# Design review: a minibinder against phosphoribosyl-AMP cyclohydrolase

The target was phosphoribosyl-AMP cyclohydrolase from Actinomycetes.

Target sequence: MSISPPDDLVASVTFDDRGLVPAIAQQEGTGEVLMMAWMNAESLRATLETGWATYWSRSRGELWRKGETSGHLQRVRAVHADCDGDTLLLTVDQTGPACHTGTRTCFTGRELVMPPAAVDPEEAAR

Starting binder: SLPNEVRMEKWTALEGRLIYFIYRRDPDDGGRLKVIYALLAPPEEAEEAERRARRELAEARRAAAQ

This is the structural model for those sequences.
Amino acid sequence: MSISPPDDLVASVTFDDRGLVPAIAQQEGTGEVLMMAWMNAESLRATLETGWATYWSRSRGELWRKGETSGHLQRVRAVHADCDGDTLLLTVDQTGPACHTGTRTCFTGRELVMPPAAVDPEEAAR
Amino acid sequence: SLPNEVRMEKWTALEGRLIYFIYRRDPDDGGRLKVIYALLAPPEEAEEAERRARRELAEARRAAAQ
């Protein structure tokens, strides 16, 4: 049986009440967690159709392709949905800094002495 | 129908890029397709991508059998 790949994948995701799903970008091979950002249906479809990770900016209300300005694009190799379908894991190939601060990941150099669960996910994604 | 049957489909996206979808039907959600995994590969990696997709399909089927 054939499926309609972008439409069926998007339909399988449990978006929140704002139409968003969190997406974690993880480097293929190393397993580094590079960043977390938000996707809506449009940005997920664009990601699947182009192969380049495209997120939704909550503050600007627009799509943004990661690395379009800096040149450090994220080539998406695979996508997993979590067990409830409400979080995505993007396995990406990204060279260079993934964070707007110039660090390799958005977590680089920001280790807390407390367990990670005390970290606000939105703050960690900046 | 075959509840929880794990299947794989291949799709060709823009510029010949390949997408493999591994999915199942969810009988508790009206038989809707639920995508488990998607693998994205350029056309020049087609043979490796198919091998990797078949491994992921076998893994997903083993997990569903538990």
């Amino acid at each position: 049986m054939s499926i309609s790949p972008p439409d069926d994948l998007v339909a399988s995701v449990t978006f929140d009440d704002r139409g968003l799903v969190p997406a974690i970008a993880q480097q293929e091979g190393t397993g580094e967690v590079l960043m977390m950002a938000w996707m809506n249906a449009e940005s997920l479809r664009a990601t699947l159709e182009t192969g380049w990770a495209t997120y939704w900016s909550r503050s600007r209300g627009e799509l943004w392709r990661k690395g379009e300005t800096s040149g450090h694009l994220q080539r998406v190799r695979a996508v997993h949905a979590d067990c409830d379908g409400d979080t995505l894991l993007l396995t990406v190939d990204q060279t260079g800094p993934a964070c707007h601060t110039g660090t390799r990941t958005c977590f680089t150099g920001r280790e807390l002495v407390m367990p990670p669960a005390a970290v606000d996910p939105e703050e960690a994604a900046r | 129908s075959l509840p929880n049957e794990v299947r794989m489909e291949k799709w060709t996206a823009l510029e010949g890029r390949l997408i493999y979808f591994i999915y199942r039907r969810d009988p508790d959600d009206g038989g809707r397709l639920k995508v488990i995994y998607a693998l994205l590969a350029p056309p020049e990696e087609a043979e490796e991508a198919e091998r990797r997709a078949r491994r992921e399909l076998a893994e997903a089927r083993r997990a569903a059998a538990q």

All structures and binding effects described here were predicted by computation, and none was measured in a laboratory.

## The binder's sheet face

Trial 1 changed binder tryptophan 11 to alanine, leucine 40 to phenylalanine and glutamate 45 to glutamine. In this variant, the predicted hold on the target was weaker. In the parent (the best design so far), Trp11 had rested on target Pro5, Leu40 had met target Val76, and Glu45 had formed salt bridges with target Arg75 and Arg77. The variant could not be placed reliably, leaving lost packing, crowding and lost charge all possible explanations.

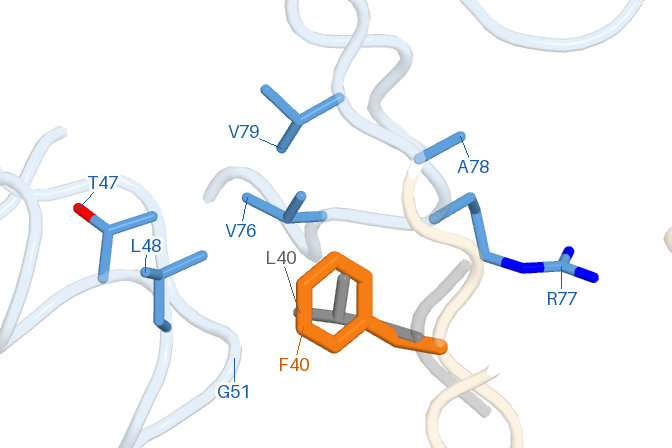
Leucine 40 to phenylalanine near target Leu48, Val76 and Arg77, with the old side chain gray, the new one orange and target residues blue. In every panel, a dashed line is a polar contact in that particular model; the description keeps to bonds found in a majority of the models.

Trial 2 changed arginine 17 to glutamine, isoleucine 19 to phenylalanine and arginine 25 to isoleucine, all on the binder's second strand. The target was predicted to find this a looser partner. Arg17 had hydrogen-bonded to the backbone of target Glu49 and Thr50, while Ile19 had touched target Leu48 and Arg25 target Met1. Glutamine may have fallen short or phenylalanine fitted poorly, but no dependable complex emerged to show it.

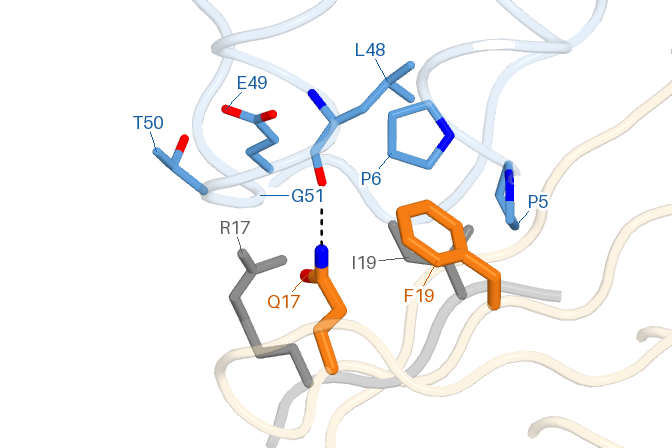
Arginine 17 to glutamine and isoleucine 19 to phenylalanine, beside target Leu48, Glu49 and Thr50.

Trial 3 changed tyrosine 23 to tryptophan on the same strand. Modelled binding stayed about level with the parent's. Tyr23 had leaned on target Ile3, whereas tryptophan found no lasting partner, and binder Val35 gained contact with target Asp8. The Ile3 contact was perhaps worth little, or its loss was offset. The starting design remained the parent.

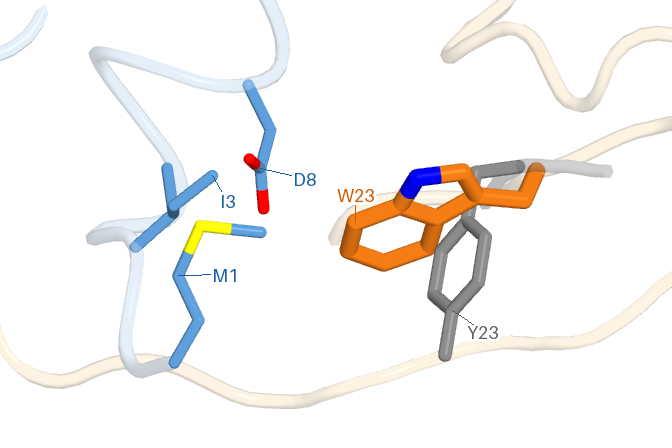
Tyrosine 23 to tryptophan, with target Met1, Ile3 and Asp8.

## The strands and the loop beside target Arg75

Trial 4 changed lysine 34 to tyrosine and leucine 39 to glutamine on the third strand, and glutamate 45 to aspartate in the following loop. The binder's computed hold was much weaker. Lys34 had only grazed target Ser12, as Leu39 had target Arg77 and Ala78. Aspartate keeps the charge of Glu45 with less reach, which may have strained its salt bridges, although the variant's position was too uncertain to tell.

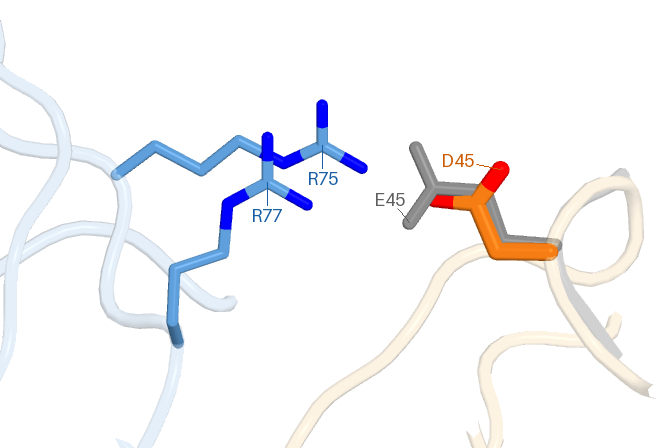
Glutamate 45 to aspartate, with target Arg75 and Arg77.

Trial 5 changed arginine 17 to histidine, leucine 40 to lysine and proline 42 to glutamine. These substitutions were expected to make the binder a looser partner. Leu40 had sat against target Val76, with its backbone bonded to that of target Arg77, and loop residue Pro42 had lain against target Arg75. No clear binding mode was found. A charge in place of the nonpolar Leu40 was one plausible cost, and the shorter side chain at 17 another.

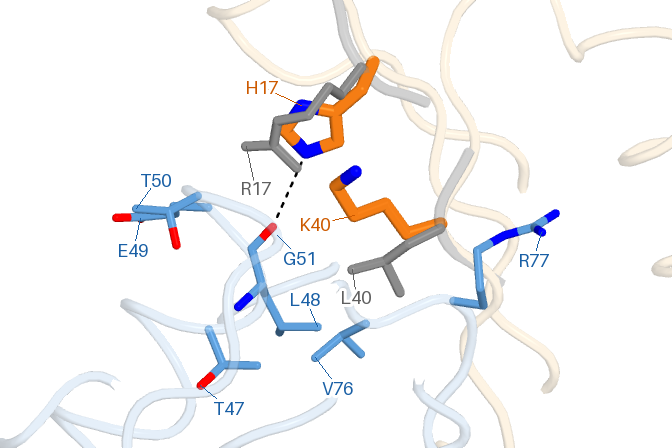
Leucine 40 to lysine and arginine 17 to histidine, near target Leu48, Glu49, Thr50 and Val76.

Trial 6 changed glutamate 9 to asparagine, arginine 17 to lysine and tyrosine 37 to tryptophan, one on each strand. Predicted binding moved sharply downward. Glu9 had touched target Ile3, and Tyr37 had covered target Ala78 and His80. Lysine cannot reproduce arginine's spread of hydrogen bonds, and tryptophan needs more room than tyrosine. Either could have mattered, but the model gave no trustworthy arrangement to inspect.

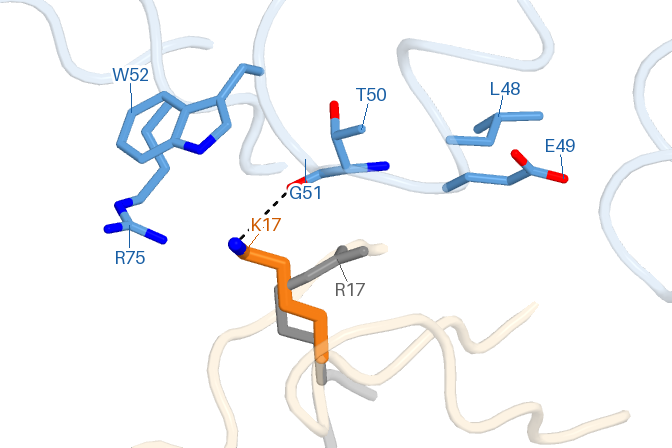
Arginine 17 to lysine, with target Glu49, Thr50 and Gly51.

Trial 7 changed tryptophan 11 to tyrosine, alanine 13 to lysine and tyrosine 37 to leucine. The variant's modelled hold was far weaker. On the first strand, Trp11 had offered target Pro5 a broad ring, while Ala13 had lacked a regular partner. Leucine also removed the ring next to target His80. With the new contacts unresolved, no single substitution could be blamed.

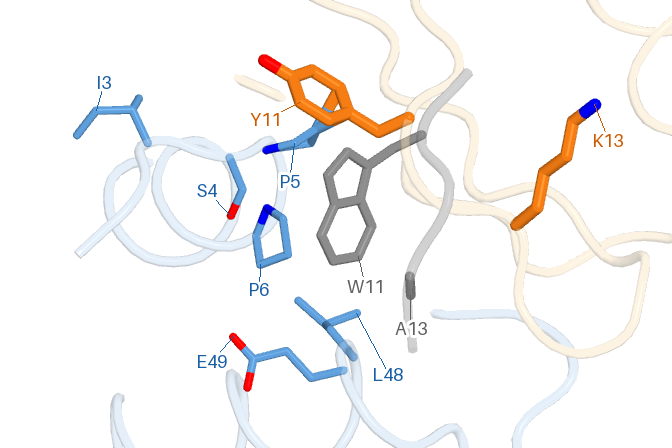
Tryptophan 11 to tyrosine and alanine 13 to lysine, near target Pro5, Pro6 and Glu49.

Trial 8 changed arginine 7 to isoleucine, aspartate 28 to glutamate and proline 42 to glutamate. The target was predicted to find this a much tighter partner, and it became the parent. Position 7 on the first strand and position 28 in a loop made no lasting contact before or after, and Glu42 only brushed target Arg75, where proline had packed. Elsewhere, binder Glu9, Phe21 and Tyr23 left target Ile3. Phe21 gained target Pro6, and Tyr23 packed against target Asp8 and hydrogen-bonded to it. This rearrangement may have supplied the gain, but the contacts did not explain how the substitutions produced it.

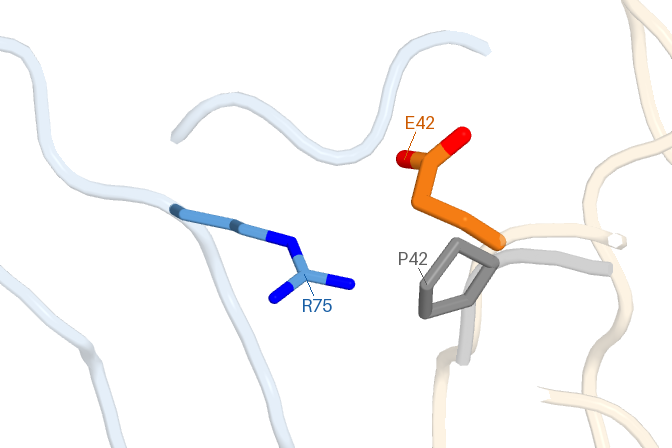
Proline 42 to glutamate, beside target Arg75.

## The strand along target Ser12 and His80

Trial 9 changed valine 35 to threonine on the third strand. Computed binding fell far below that of the new parent. Val35 had nestled against target Asp8 and Leu9, with a backbone hydrogen bond to target Ser12, whereas the variant had no convincing placement. Threonine is nearly the same shape as valine but exchanges a methyl for a hydroxyl, which suggested that this spot needed a nonpolar surface.

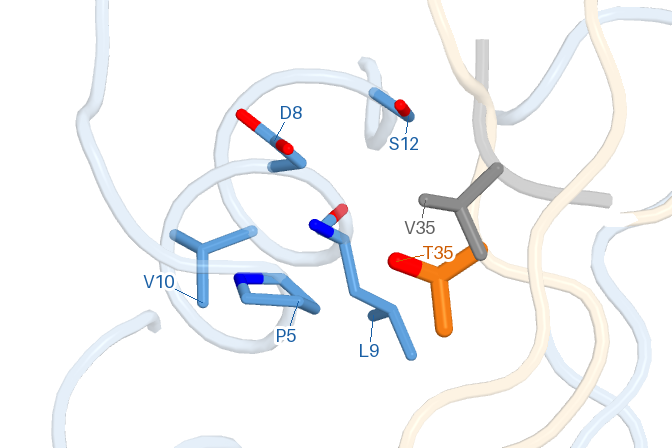
Valine 35 to threonine, laid onto the parent's pose near target Asp8, Leu9 and Ser12.

Trial 10 changed lysine 34 to methionine, isoleucine 36 to valine and tyrosine 37 to tryptophan. The binder's predicted hold was much weaker. In the parent, Lys34 had lain against target Ser12, and Ile36 had paired backbone to backbone with target Ala81. The variant's geometry remained unsettled. As in trial 6, a bulky tryptophan may have disturbed the pairing of the strands, though neither trial isolated it.

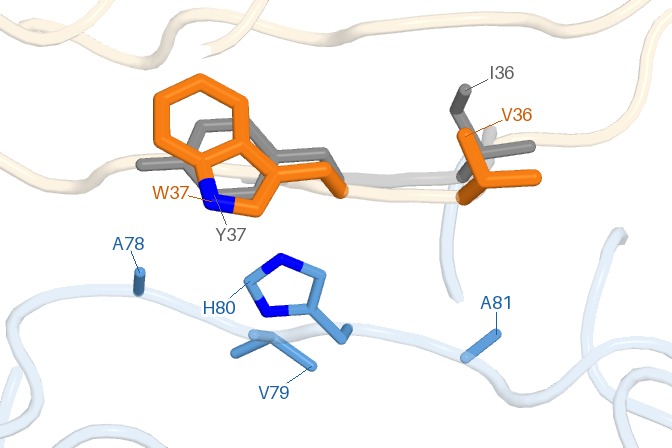
Tyrosine 37 to tryptophan and isoleucine 36 to valine, along target Ala78 to Ala81.

Trial 11 changed tyrosine 37 to valine. This made the binder a tighter partner in the model, and the substitution was carried forward. Valine kept the contact with target His80 and gave up target Ala78, which binder Leu40 took over. Arg52, on the binder's helix, gained a hydrogen bond to the backbone of target Arg77. Valine is compact and its beta-branching favors strands, so it may have let the two sheets settle together. Leucine, tried alongside other substitutions in trial 7, lacks that branching.

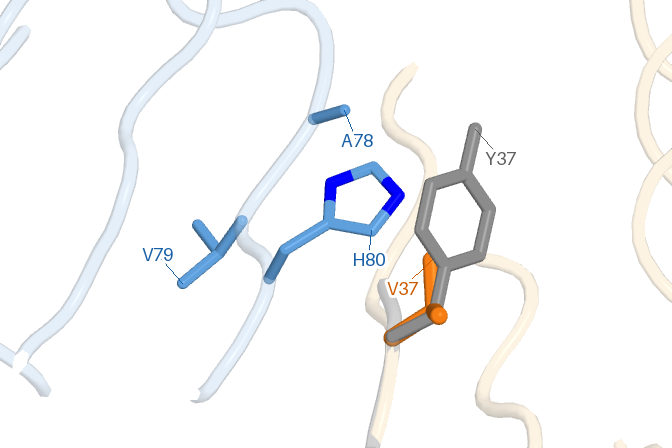
Tyrosine 37 to valine, with target Ala78, Val79 and His80.

Trial 12 changed tryptophan 11 to valine, tyrosine 23 to leucine and alanine 38 to isoleucine. Relative to the parent, predicted binding dropped steeply. Trp11 had spanned target Ser4, Pro5 and Pro6, Tyr23 had bonded to target Asp8, and the backbone of Ala38 had paired with target Val79. The substitutions removed a broad ring and a hydrogen-bonding hydroxyl while adding bulk at the strand junction. Without a reliable complex, these possible costs could not be separated.

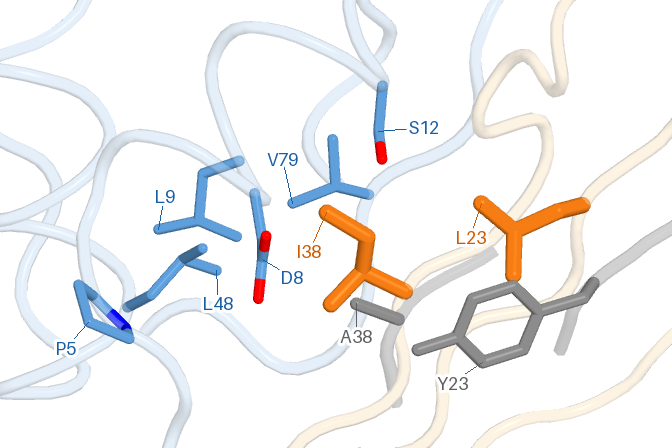
Alanine 38 to isoleucine and tyrosine 23 to leucine, near target Asp8, Leu9, Leu48 and Val79.

## The contacts around target Glu49 and Arg77

Trial 13 changed leucine 14 to lysine, leucine 18 to proline and glutamate 42 back to proline. The variant's computed hold was stronger, and it became the parent. Leu14, on the first strand, had packed against target Glu49, which lysine only skimmed. Position 18 on the second strand had no settled target contact either way, and Pro42 lightly touched target Arg75 and Arg77. Binder Phe21 gained target Leu48, while Glu45 lost its salt bridge to target Arg75. The added nonpolar packing may have helped, but the substituted residues' own contacts did not account for the gain.

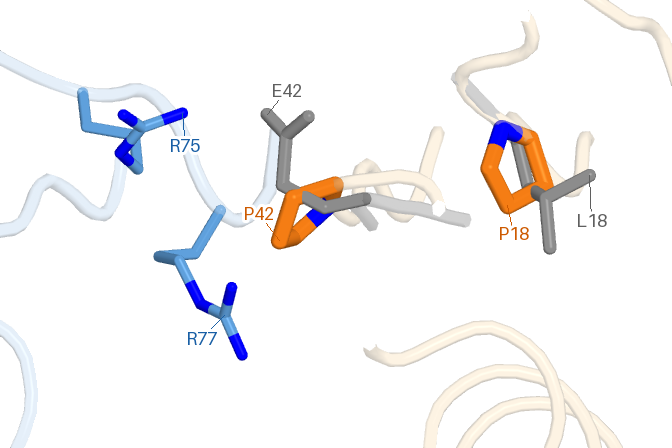
Glutamate 42 to proline and leucine 18 to proline, with target Arg75 and Arg77.

Trial 14 changed glutamate 45 to aspartate, this time alone. The target was expected to find this binder a looser partner. Glu45 had formed a salt bridge with target Arg77, whereas aspartate made no sustained contact. Binder Pro42 settled against that arginine, but binder Arg52 lost its bond to the Arg77 backbone and Leu40 left target Ala78. Since the charge was unchanged, side-chain length was the likely issue.

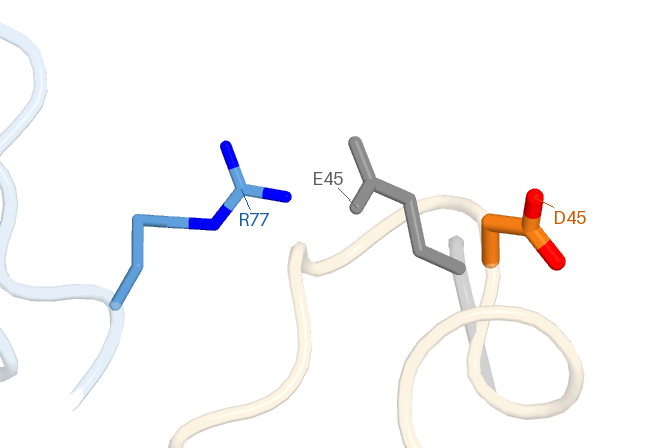
Glutamate 45 to aspartate, beside target Arg77.

Trial 15 changed arginine 17 to serine, lysine 34 to glutamine and valine 37 to tryptophan. Modelled binding moved far downward. Arg17 had engaged target Glu49 and Thr50, Lys34 target Ser12, and Val37 target His80. What replaced those contacts could not be determined. Every variant carrying Trp37 had now fared much worse than its parent, which was consistent with crowding, although each had other substitutions too.

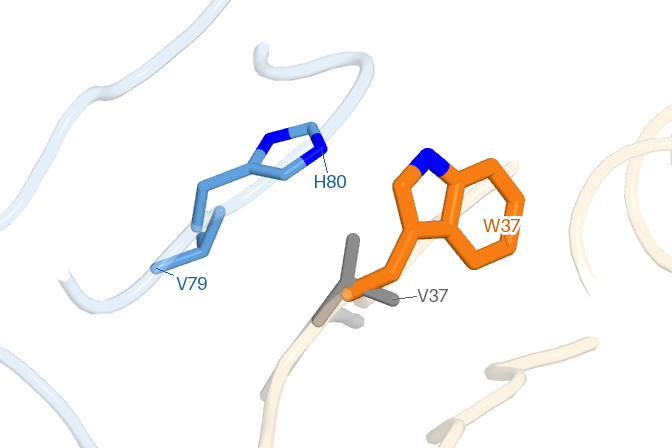
Valine 37 to tryptophan, laid onto the parent's pose beside target Val79 and His80.

Trial 16 changed arginine 17 to aspartate. In this variant, the binder's predicted hold was weaker. Arginine had bonded to the backbone of target Glu49 and rested on target Thr50, and aspartate kept neither contact. Being short and negative, it was probably unable to serve a backbone carbonyl. Binder Leu40 also lost target Ala78, and Arg52 its bond to target Arg77. New contacts from binder Leu39 to target Ala78, and from Pro42 and Glu44 to target Arg75, evidently did not compensate.

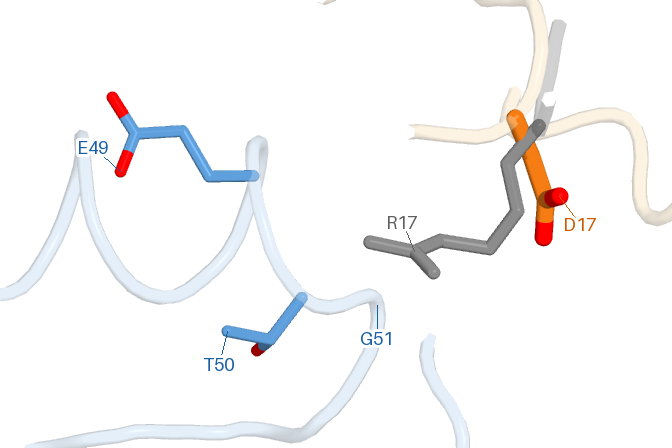
Arginine 17 to aspartate, with target Glu49, Thr50 and Gly51.

Trial 17 changed valine 35 to glutamine, proline 42 to tryptophan and glutamate 45 to glutamine. The model made this a far looser partner. Gln35 kept target Leu9 but lost target Asp8 and Ser12, and Gln45 met target Arg77 with a hydrogen bond and packing in place of the salt bridge. Binder Phe21 lost target Leu48, Tyr23 its bond to target Asp8, and Lys34 its contact with target Ser12.

Trp42, meanwhile, spread over target Gly51, Trp52 and Arg75 and bonded to the backbone of target Val76, while binder Glu44 and Glu48 formed salt bridges with target Arg75 and Arg77, respectively. These gains apparently counted for less than the losses. Harm from a polar residue at 35 would agree with trial 9, though it was not isolated here.

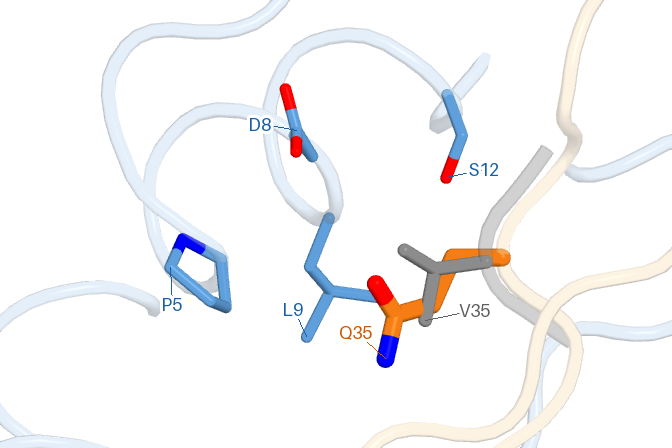
Valine 35 to glutamine, with target Pro5, Asp8, Leu9 and Ser12.

## The interface as a whole

The best design came from trial 13. It was predicted to bind far better than the start, with a confidently modelled interface. It carried arginine 7 to isoleucine, leucine 14 to lysine, leucine 18 to proline, aspartate 28 to glutamate and tyrosine 37 to valine, with position 42 back at its original proline.

Final binder: SLPNEVIMEKWTAKEGRPIYFIYRRDPEDGGRLKVIVALLAPPEEAEEAERRARRELAEARRAAAQ

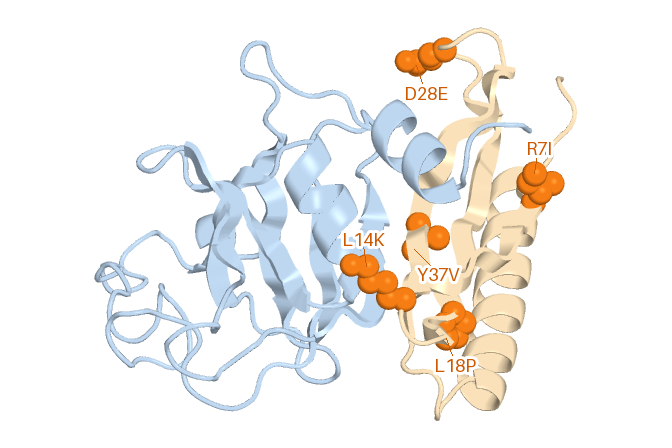
The final complex, with the target pale blue, the binder pale orange and side chains that differ from the start as orange spheres.

The predictions favored a binder whose third strand paired with the target, joining the backbones of Ile36, Ala38 and Leu40 to target Ala81, Val79 and Arg77. Single substitutions supported a nonpolar valine at 35 against target Asp8 and Leu9, and valine over tyrosine at 37 beside target His80. They also supported two long, charged side chains: Arg17 to reach the backbone of target Glu49, and Glu45 to reach target Arg77.

The favored design also covered target Pro5 and Pro6 with the rings of Trp11 and Phe21, and target Leu48 with Ile19, Phe21 and Leu40, although none of these binder positions was tested alone. Tyr23 supplied a hydrogen bond to target Asp8. Contacts with target Ile3 and the salt bridge to target Arg75 appeared dispensable.

The predictions argued against a polar residue at binder position 35, aspartate at 17 or 45 and, less directly, tryptophan at 37. They also gave no support to adding contacts around the loop at the expense of those across the sheet.